# Side-chain changes in a minibinder against PTS galactitol transporter subunit IIB

Target sequence: MGIRKNILVACGTAIATATIVAGKLKEFLKKHGIEANVIQCRFTEMDYYIKTLGKIDLIITTAGFPERKDIPILNGVPFISGIGREELEKKILEILKSS

Starting binder, 71 residues: SIEEKYERYQFKKAYKLEKIFDKEYIEKVLNYNGGEGEELKKKVLKSIEKRMKKEMKEAHKEFEEYIKNNQ

Modelled complex:
Amino acid sequence: MGIRKNILVACGTAIATATIVAGKLKEFLKKHGIEANVIQCRFTEMDYYIKTLGKIDLIITTAGFPERKDIPILNGVPFISGIGREELEKKILEILKSS
Amino acid sequence: SIEEKYERYQFKKAYKLEKIFDKEYIEKVLNYNGGEGEELKKKVLKSIEKRMKKEMKEAHKEFEEYIKNNQ
């Protein structure tokens, strides 16, 4: 395939935590050879990116859960805690391979 | 389910910690006038990550004990 995926790492106000999660996600994607744009944004910016990029394949959130049913959303906290990280990574792969 | 309760607890705890650590990040990194922000940013974020990881692991143990004691 070769089509680049678009992933949002979304937060309310917590810039530091979202930055950490975005870094961990980029590391994971590189390890698995997945080409993706990882865009860090606030919940208030999500509609802008969805409209301008045309397709968002996945949203990762760290603290808070935007109410959205059209795009898969996963809890990114395991990238920080290490607890449940393998399950999170498995879900990410399932979503990105089926999109 | 217990997994759903843990996930909710994990989010709630992470939310509280994020507010504390974001204030620290703003104070130490965003308000800093030194001009060498990228290395400072990396150092502060690494410190926050380490401490948040520790707090979340401790919270996970506390939640497991709570569930065990309230079955």

The site on PTS galactitol transporter subunit IIB included a helical stretch from Ile15 to Lys24, preceded by Thr13 and Ala14. It also took in a strand and loop from Thr61 to Phe65, the strand residue Asn75, and a largely nonpolar patch from Val77 to Ile83. The binder lay against it with two helices, the first contacting the target through positions 6 to 25 and the second through positions 45 to 60.

Nothing was measured in a laboratory: every structure and every effect was a computational prediction. Each mutant was built on, and compared with, the best design so far, called the template. All changes were in the binder, and target residues are identified as such below.

## Mutant 1: p.Phe11Met

The change p.Phe11Met outperformed the starting design by a wide margin in silico and became the template. Phe11, in the first helix, had packed against target Thr62, Ala63, Phe65 and Asn75. Methionine kept only Ala63 and Asn75, and binder Gln10 lost its hydrogen bond to target Asn75. These losses did not explain the gain, although a flexible, nonpolar chain may have fitted beside the loop more easily than a rigid ring.

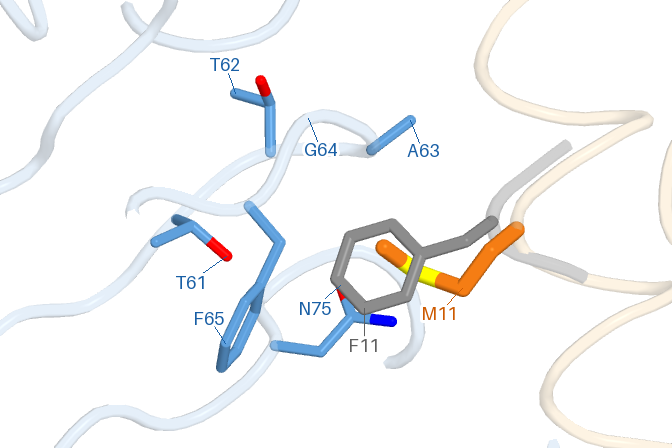
The p.Phe11Met change beside target Thr62, Ala63, Phe65 and Asn75, with the old side chain gray, the new one orange and target residues blue. The close-ups each come from a single predicted structure, whose polar contacts are dashed; the description keeps to bonds found in a majority of the models.

## Mutant 2: p.Ala14Phe and p.Glu18Ser

Together, p.Ala14Phe and p.Glu18Ser outperformed the template in silico, and both were carried forward. Binder Ala14 had reached only target Val77, whereas phenylalanine also packed against Thr17, Thr62 and Ile80, plausibly filling a hollow. Serine gave up glutamate's contacts with target Ala14 and Ala63 but hydrogen-bonded to Thr17. Binder Glu7 and Gln10 also gained hydrogen bonds to target Asn75. This comparison could not divide the credit between the changes.

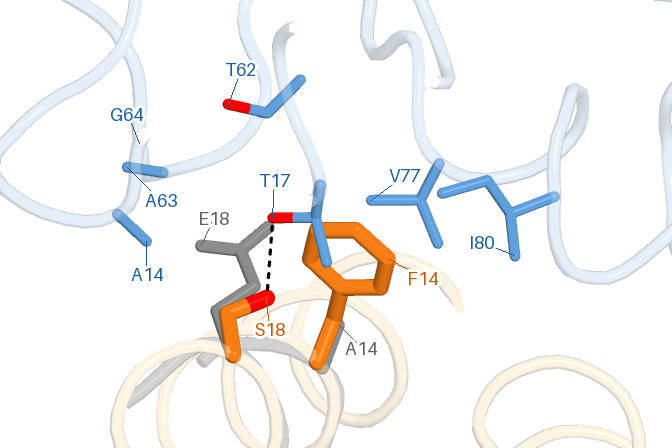
The p.Ala14Phe and p.Glu18Ser changes among target Thr17, Thr62, Val77 and Ile80.

## Mutant 3: p.Gln10Val, p.Tyr15Phe, p.Ile48Phe and p.Lys53Tyr

Combining p.Gln10Val, p.Tyr15Phe, p.Ile48Phe and p.Lys53Tyr gave a mutant that greatly underperformed in silico. Valine, which has no polar group, lost Gln10's hydrogen bond to target Asn75 and its packing on Val77. In the second helix, position 48 shifted from target Ile20 to Ala16. Phe15 settled against target Ala63 and Tyr53 added Gly82, but these contacts apparently did not compensate.

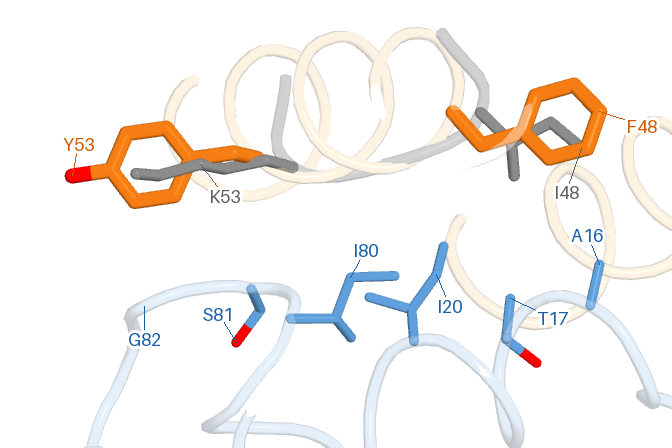
The p.Ile48Phe and p.Lys53Tyr changes near target Ala16, Ile20, Ser81 and Gly82.

## Mutant 4: p.Ser18Thr and p.Leu45Val

The pair p.Ser18Thr and p.Leu45Val underperformed badly in silico. Threonine touched target Ala14 and Thr17 but lacked serine's hydrogen bond. Leu45 had spanned target Ala16, Thr19 and Ile20, while the shorter valine reached only Ile20. Either loss could have mattered, and both new residues branch at the beta carbon, which tends to suit helices poorly.

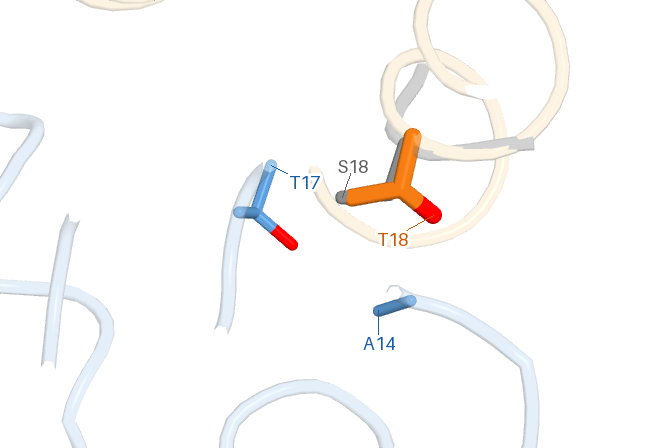
The p.Ser18Thr change next to target Ala14 and Thr17.

## Mutant 5: p.Lys5Arg

With p.Lys5Arg, the mutant roughly matched the template in silico and was not retained. Neither side chain made a lasting target contact, and the positive charge was preserved.

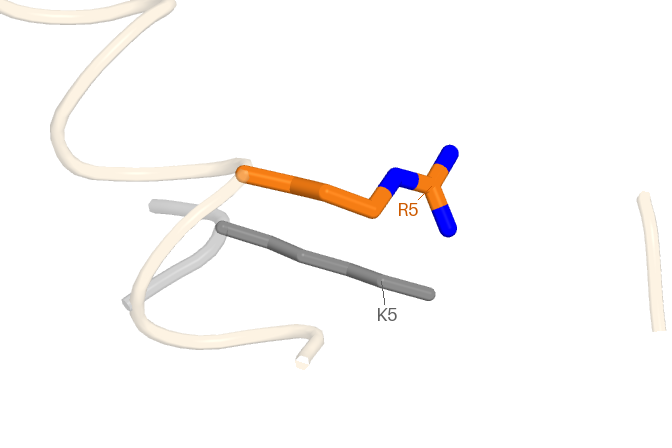
The p.Lys5Arg change, with no target residue close enough to show.

## Mutant 6: p.Met11Thr and p.Lys57Thr

The mutant carrying p.Met11Thr and p.Lys57Thr underperformed in silico. Threonine at position 11 hydrogen-bonded to target Asn75 but no longer reached Gly64 or Phe65, and binder Gln10 and Ser18 lost their hydrogen bonds. Position 57 only grazed target Ser81 and Ile83 before and after, so the shortening at position 11 was the more visible candidate cause.

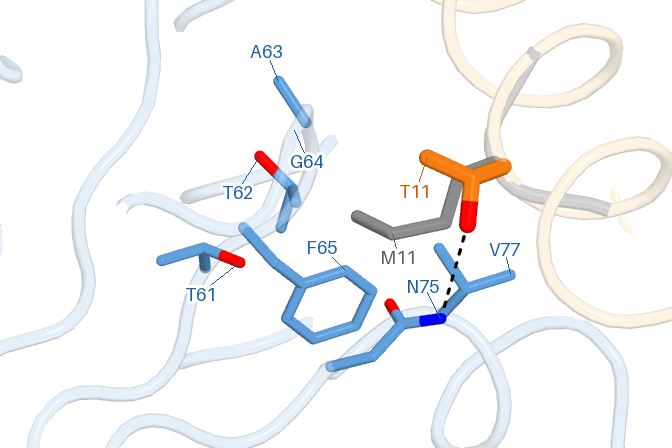
The p.Met11Thr change beside target Ala63, Gly64, Phe65 and Asn75.

## Mutant 7: p.Glu7Tyr and p.Ile48Ala

Introducing p.Glu7Tyr and p.Ile48Ala made the design underperform by a large margin in silico. Glu7 had hydrogen-bonded to target Asn75, which tyrosine merely brushed, and Gln10's bond to that residue also disappeared. Alanine was too short to maintain isoleucine's packing on target Ile20. Both helices thus lost contacts, and neither change could be singled out.

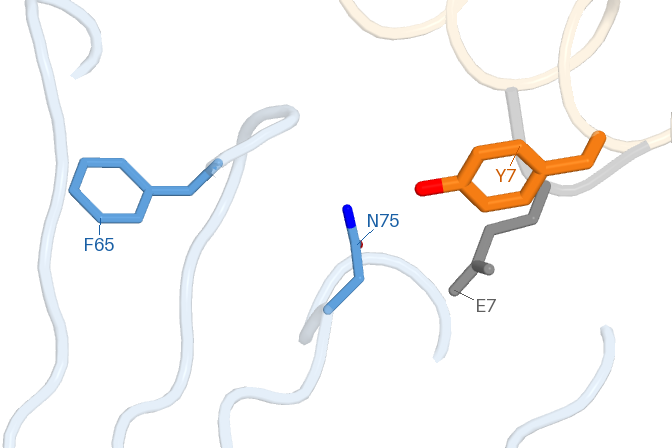
The p.Glu7Tyr change near target Phe65 and Asn75.

## Mutant 8: p.Glu3Lys, p.Tyr15Ser, p.Gly37Leu and p.Glu55Leu

The set p.Glu3Lys, p.Tyr15Ser, p.Gly37Leu and p.Glu55Leu outperformed the template in silico and replaced it. Tyr15 had only skimmed target Ala63, and none of the new residues held a steady target contact, so the interface offered no explanation. Leucine favors a helix more than glycine does, and the binder became more positively charged, but any benefit from either remained conjecture.

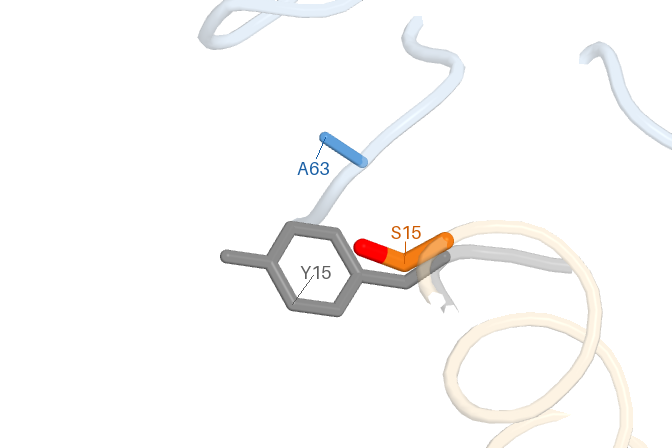
The p.Tyr15Ser change near target Ala63.

## Mutant 9: p.Asp22Phe

On its own, p.Asp22Phe underperformed the new template in silico. Asp22 had hydrogen-bonded to the backbone of target Ile15 and Ala16, at the start of a helix, where free amide groups welcome a carboxylate. Phenylalanine packed against target Ala14 and Ile15 but could not supply those bonds, which probably accounted for the decline.

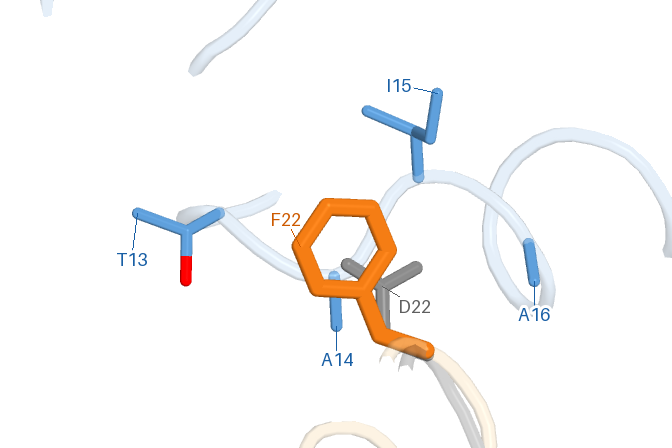
The p.Asp22Phe change against target Ala14, Ile15 and Ala16.

## Mutant 10: p.Asn33Lys and p.Lys57Ile

Pairing p.Asn33Lys with p.Lys57Ile produced a mutant that underperformed in silico. Position 33 lay in a loop without steady target contact, and position 57 remained at the fringe of target Ser81 and Ile83. Elsewhere, binder Glu7 and Asp22 lost their hydrogen bonds to the target, suggesting an indirect effect on how the binder sat.

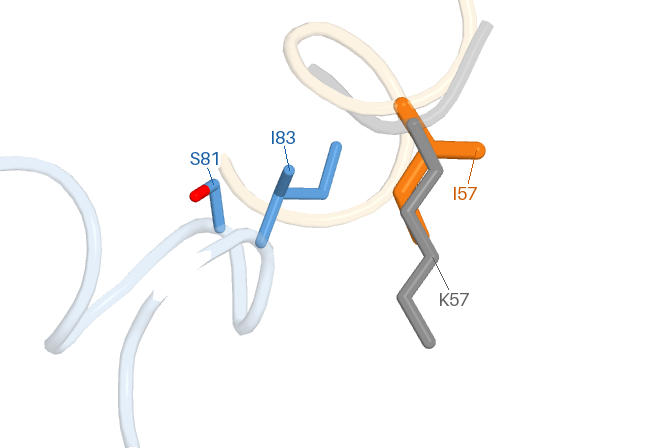
The p.Lys57Ile change near target Ser81 and Ile83.

## Mutant 11: p.Glu7Tyr, p.Lys41Arg, p.Lys53Glu and p.Lys57Glu

With p.Glu7Tyr, p.Lys41Arg, p.Lys53Glu and p.Lys57Glu, the design severely underperformed in silico. No reliable binding arrangement emerged, so its contacts could not be read. The changes removed Glu7, which had engaged target Phe65 and Asn75, and reversed two charges near target Ile80, Ser81 and Ile83. Lys41 had made no steady contact.

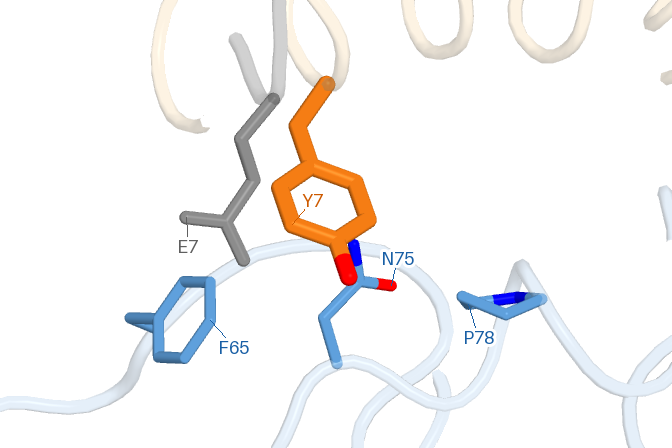
The p.Glu7Tyr change, overlaid on the template's pose, near target Phe65, Asn75 and Pro78.

## Mutant 12: p.Lys5Arg and p.Leu30Glu

The changes p.Lys5Arg and p.Leu30Glu left performance in silico about level, and the template stood. Neither position was in sustained contact with the target before or after, which may explain why even a new charge was tolerated.

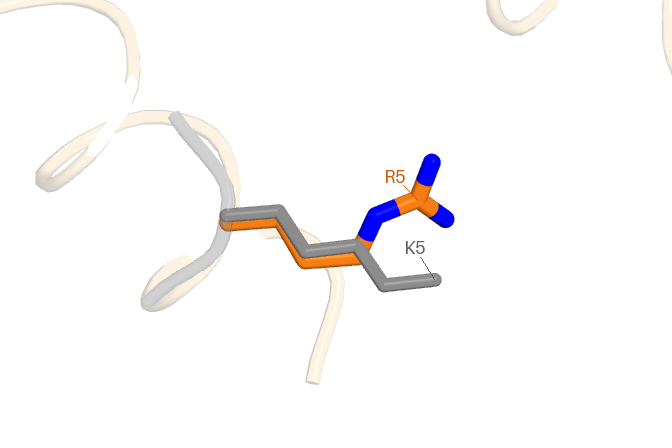
The p.Lys5Arg change, with no target residue within drawing distance.

## Mutant 13: p.Phe14Tyr, p.Leu45Met, p.Met52Val and p.Lys53Pro

A mutant bearing p.Phe14Tyr, p.Leu45Met, p.Met52Val and p.Lys53Pro greatly underperformed in silico. Its placement on the target was too uncertain to interpret. All the replaced residues had packed on the target, Leu45 around Ile20 and the others against Ile80. Proline may have disrupted the second helix, and tyrosine's hydroxyl may have been awkward to bury, but neither was tested alone.

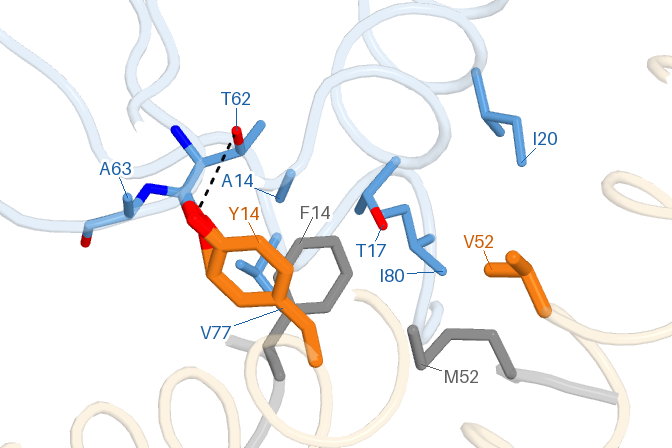
The p.Phe14Tyr and p.Met52Val changes near target Thr17, Thr62, Val77 and Ile80.

## Mutant 14: p.Gln10His, p.Met11Gln, p.Leu45Phe and p.Glu49Tyr

Taken together, p.Gln10His, p.Met11Gln, p.Leu45Phe and p.Glu49Tyr underperformed in silico. Histidine lost Gln10's hold on target Asn75 and Val77. Gln11 hydrogen-bonded to target Asn75 and the Thr62 backbone but gave up packing on Gly64 and Phe65. Phe45 kept leucine's partners, while Tyr49 reached target Ile80 but, being uncharged, forfeited the salt bridge to Lys24. Any of these losses could have contributed.

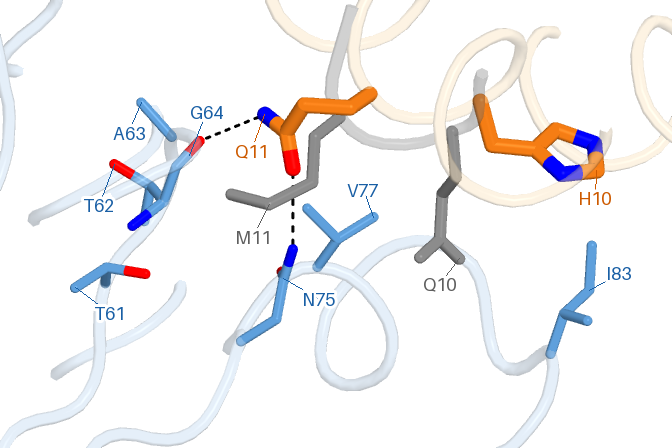
The p.Gln10His and p.Met11Gln changes near target Thr62, Ala63, Asn75 and Val77.

## Mutant 15: p.Met11Asn

The single change p.Met11Asn underperformed in silico. Asparagine hydrogen-bonded to target Asn75 and the backbone of Thr61 and Gly64, but lost methionine's packing on Thr62 and Ala63. Binder Glu7 also let go of target Phe65 and Asn75. Polar groups must shed water to form such bonds, so the exchange may have returned less than the nonpolar packing it displaced.

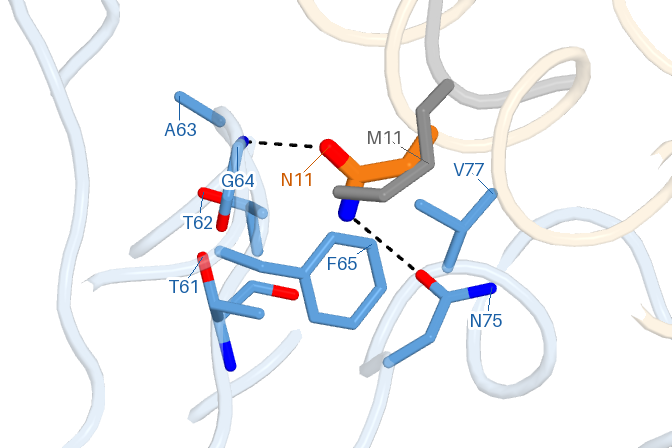
The p.Met11Asn change among target Thr61, Gly64, Phe65 and Asn75.

## Mutant 16: p.Lys43Arg and p.Lys57Ile

Together, p.Lys43Arg and p.Lys57Ile underperformed sharply in silico. Position 43 stayed clear of the target and position 57 remained marginal, so their own contacts did not explain so large a drop. As in the earlier mutant containing Ile57, binder Asp22 lost its bond to the target Ala16 backbone. Binder Tyr25 also lost contact with that alanine.

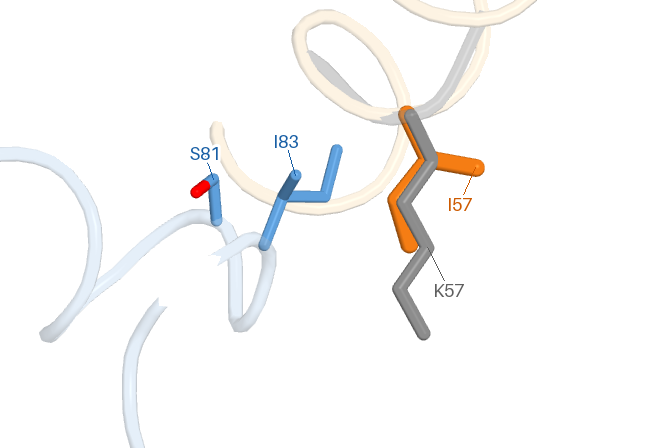
The p.Lys57Ile change beside target Ser81 and Ile83.

## Mutant 17: p.Phe14Ala

The reversion p.Phe14Ala underperformed in silico. Alanine retained target Val77 but lost Thr17, Thr62 and Ile80, and binder Glu7 lost its contacts with target Phe65 and Asn75. Because this change stood alone, it showed that phenylalanine contributed in this template, probably by bridging separate parts of the site.

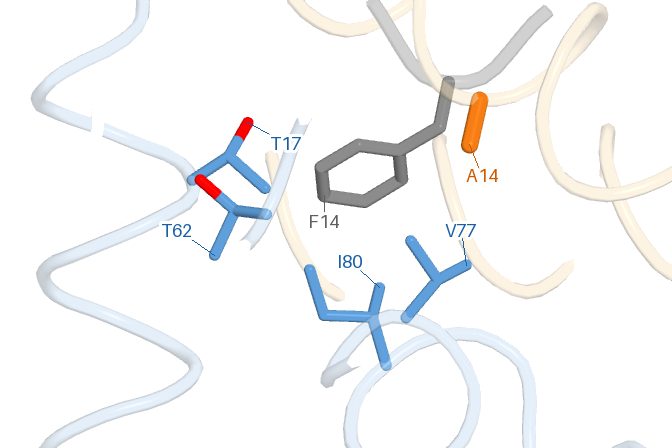
The p.Phe14Ala change among target Thr17, Thr62, Val77 and Ile80.

## Mutant 18: p.Tyr6Leu, p.Phe14Leu, p.Leu45Tyr and p.Glu49Asp

The combination of p.Tyr6Leu, p.Phe14Leu, p.Leu45Tyr and p.Glu49Asp underperformed by a wide margin in silico. The prediction yielded no trustworthy complex. The changes had removed rings from target Ile83 and the hollow by Val77, enlarged a side chain against Ile20, and shortened the partner of Lys24. Their separate effects remained unknown.

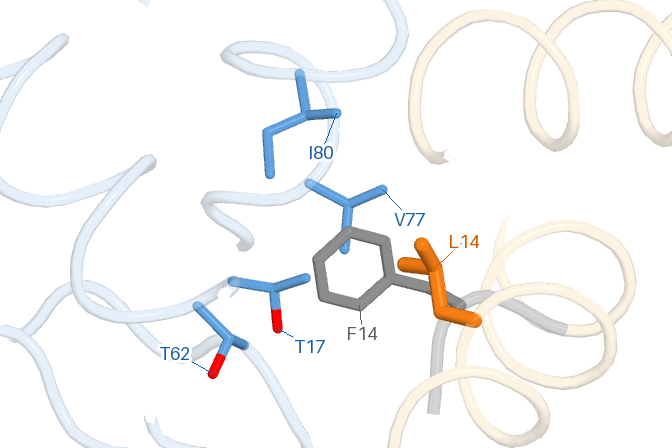
The p.Phe14Leu change, overlaid on the template's pose, among target Thr17, Thr62, Val77 and Ile80.

## Mutant 19: p.Lys3Leu, p.Lys41Tyr, p.Ile48Val and p.Glu49Asp

With p.Lys3Leu, p.Lys41Tyr, p.Ile48Val and p.Glu49Asp, the mutant heavily underperformed in silico. Position 3 stayed off the target, and Tyr41 only brushed target Thr19. Val48 and Asp49 still packed on target Ile20, and the salt bridge to Lys24 survived, although binder Glu7 lost its hydrogen bond. The shorter side chains may have fitted less snugly, but the contacts hardly accounted for the size of the drop.

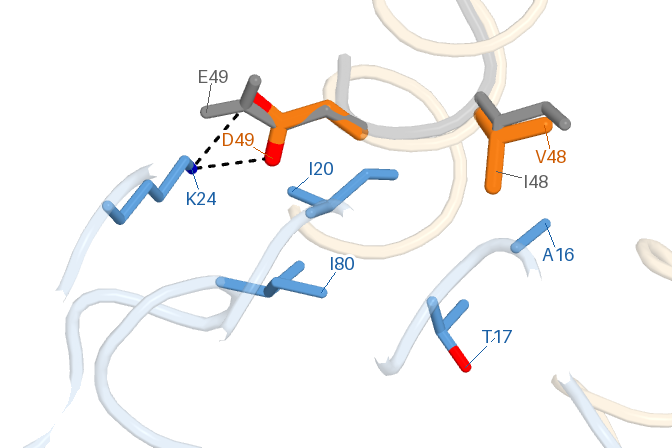
The p.Ile48Val and p.Glu49Asp changes near target Ile20 and Lys24.

## The final design

Mutant 8 was the best overall. It far outperformed the starting binder in silico, and its interface was predicted with confidence. It carried p.Glu3Lys, p.Phe11Met, p.Ala14Phe, p.Tyr15Ser, p.Glu18Ser, p.Gly37Leu and p.Glu55Leu.

Final sequence: SIKEKYERYQMKKFSKLSKIFDKEYIEKVLNYNGGELEELKKKVLKSIEKRMKKLMKEAHKEFEEYIKNNQ

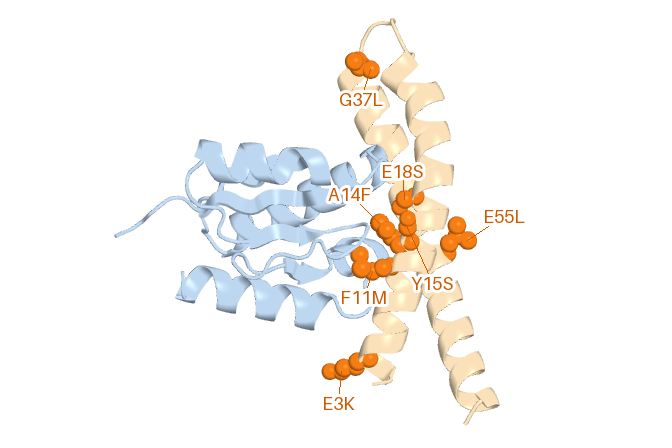
The final complex, with the target pale blue, the binder pale orange and side chains differing from the start as orange spheres.

## What the target wants from a binder

The clearest evidence came from single changes in the first helix. The predictions favored flexible, nonpolar methionine at position 11 against the target's Thr62 to Phe65 loop, over both phenylalanine and asparagine. At position 14 they favored a phenylalanine ring spanning target Thr17, Thr62, Val77 and Ile80. At position 22 they favored aspartate, bonded to the backbone of target Ile15 and Ala16, over an aromatic ring.

Other preferences rested on combined changes and were less certain. The favored design used polar Glu7 and Gln10 to engage target Asn75, and small Ser18 to bond with target Thr17. Its second helix covered target Ile20 with Leu45 and Ile48, paired Glu49 with target Lys24, and set Met52 and Lys53 against target Ile80. Binder Tyr25, Met56 and His60 also packed on the target but were never varied.

The predictions argued against shortening the side chains around target Ile20, trading nonpolar packing at position 11 for hydrogen bonds, or giving up polar contacts for bulk. They also warranted caution with binder Lys57, since every mutant that replaced it underperformed, although it hardly touched the target and was never changed alone.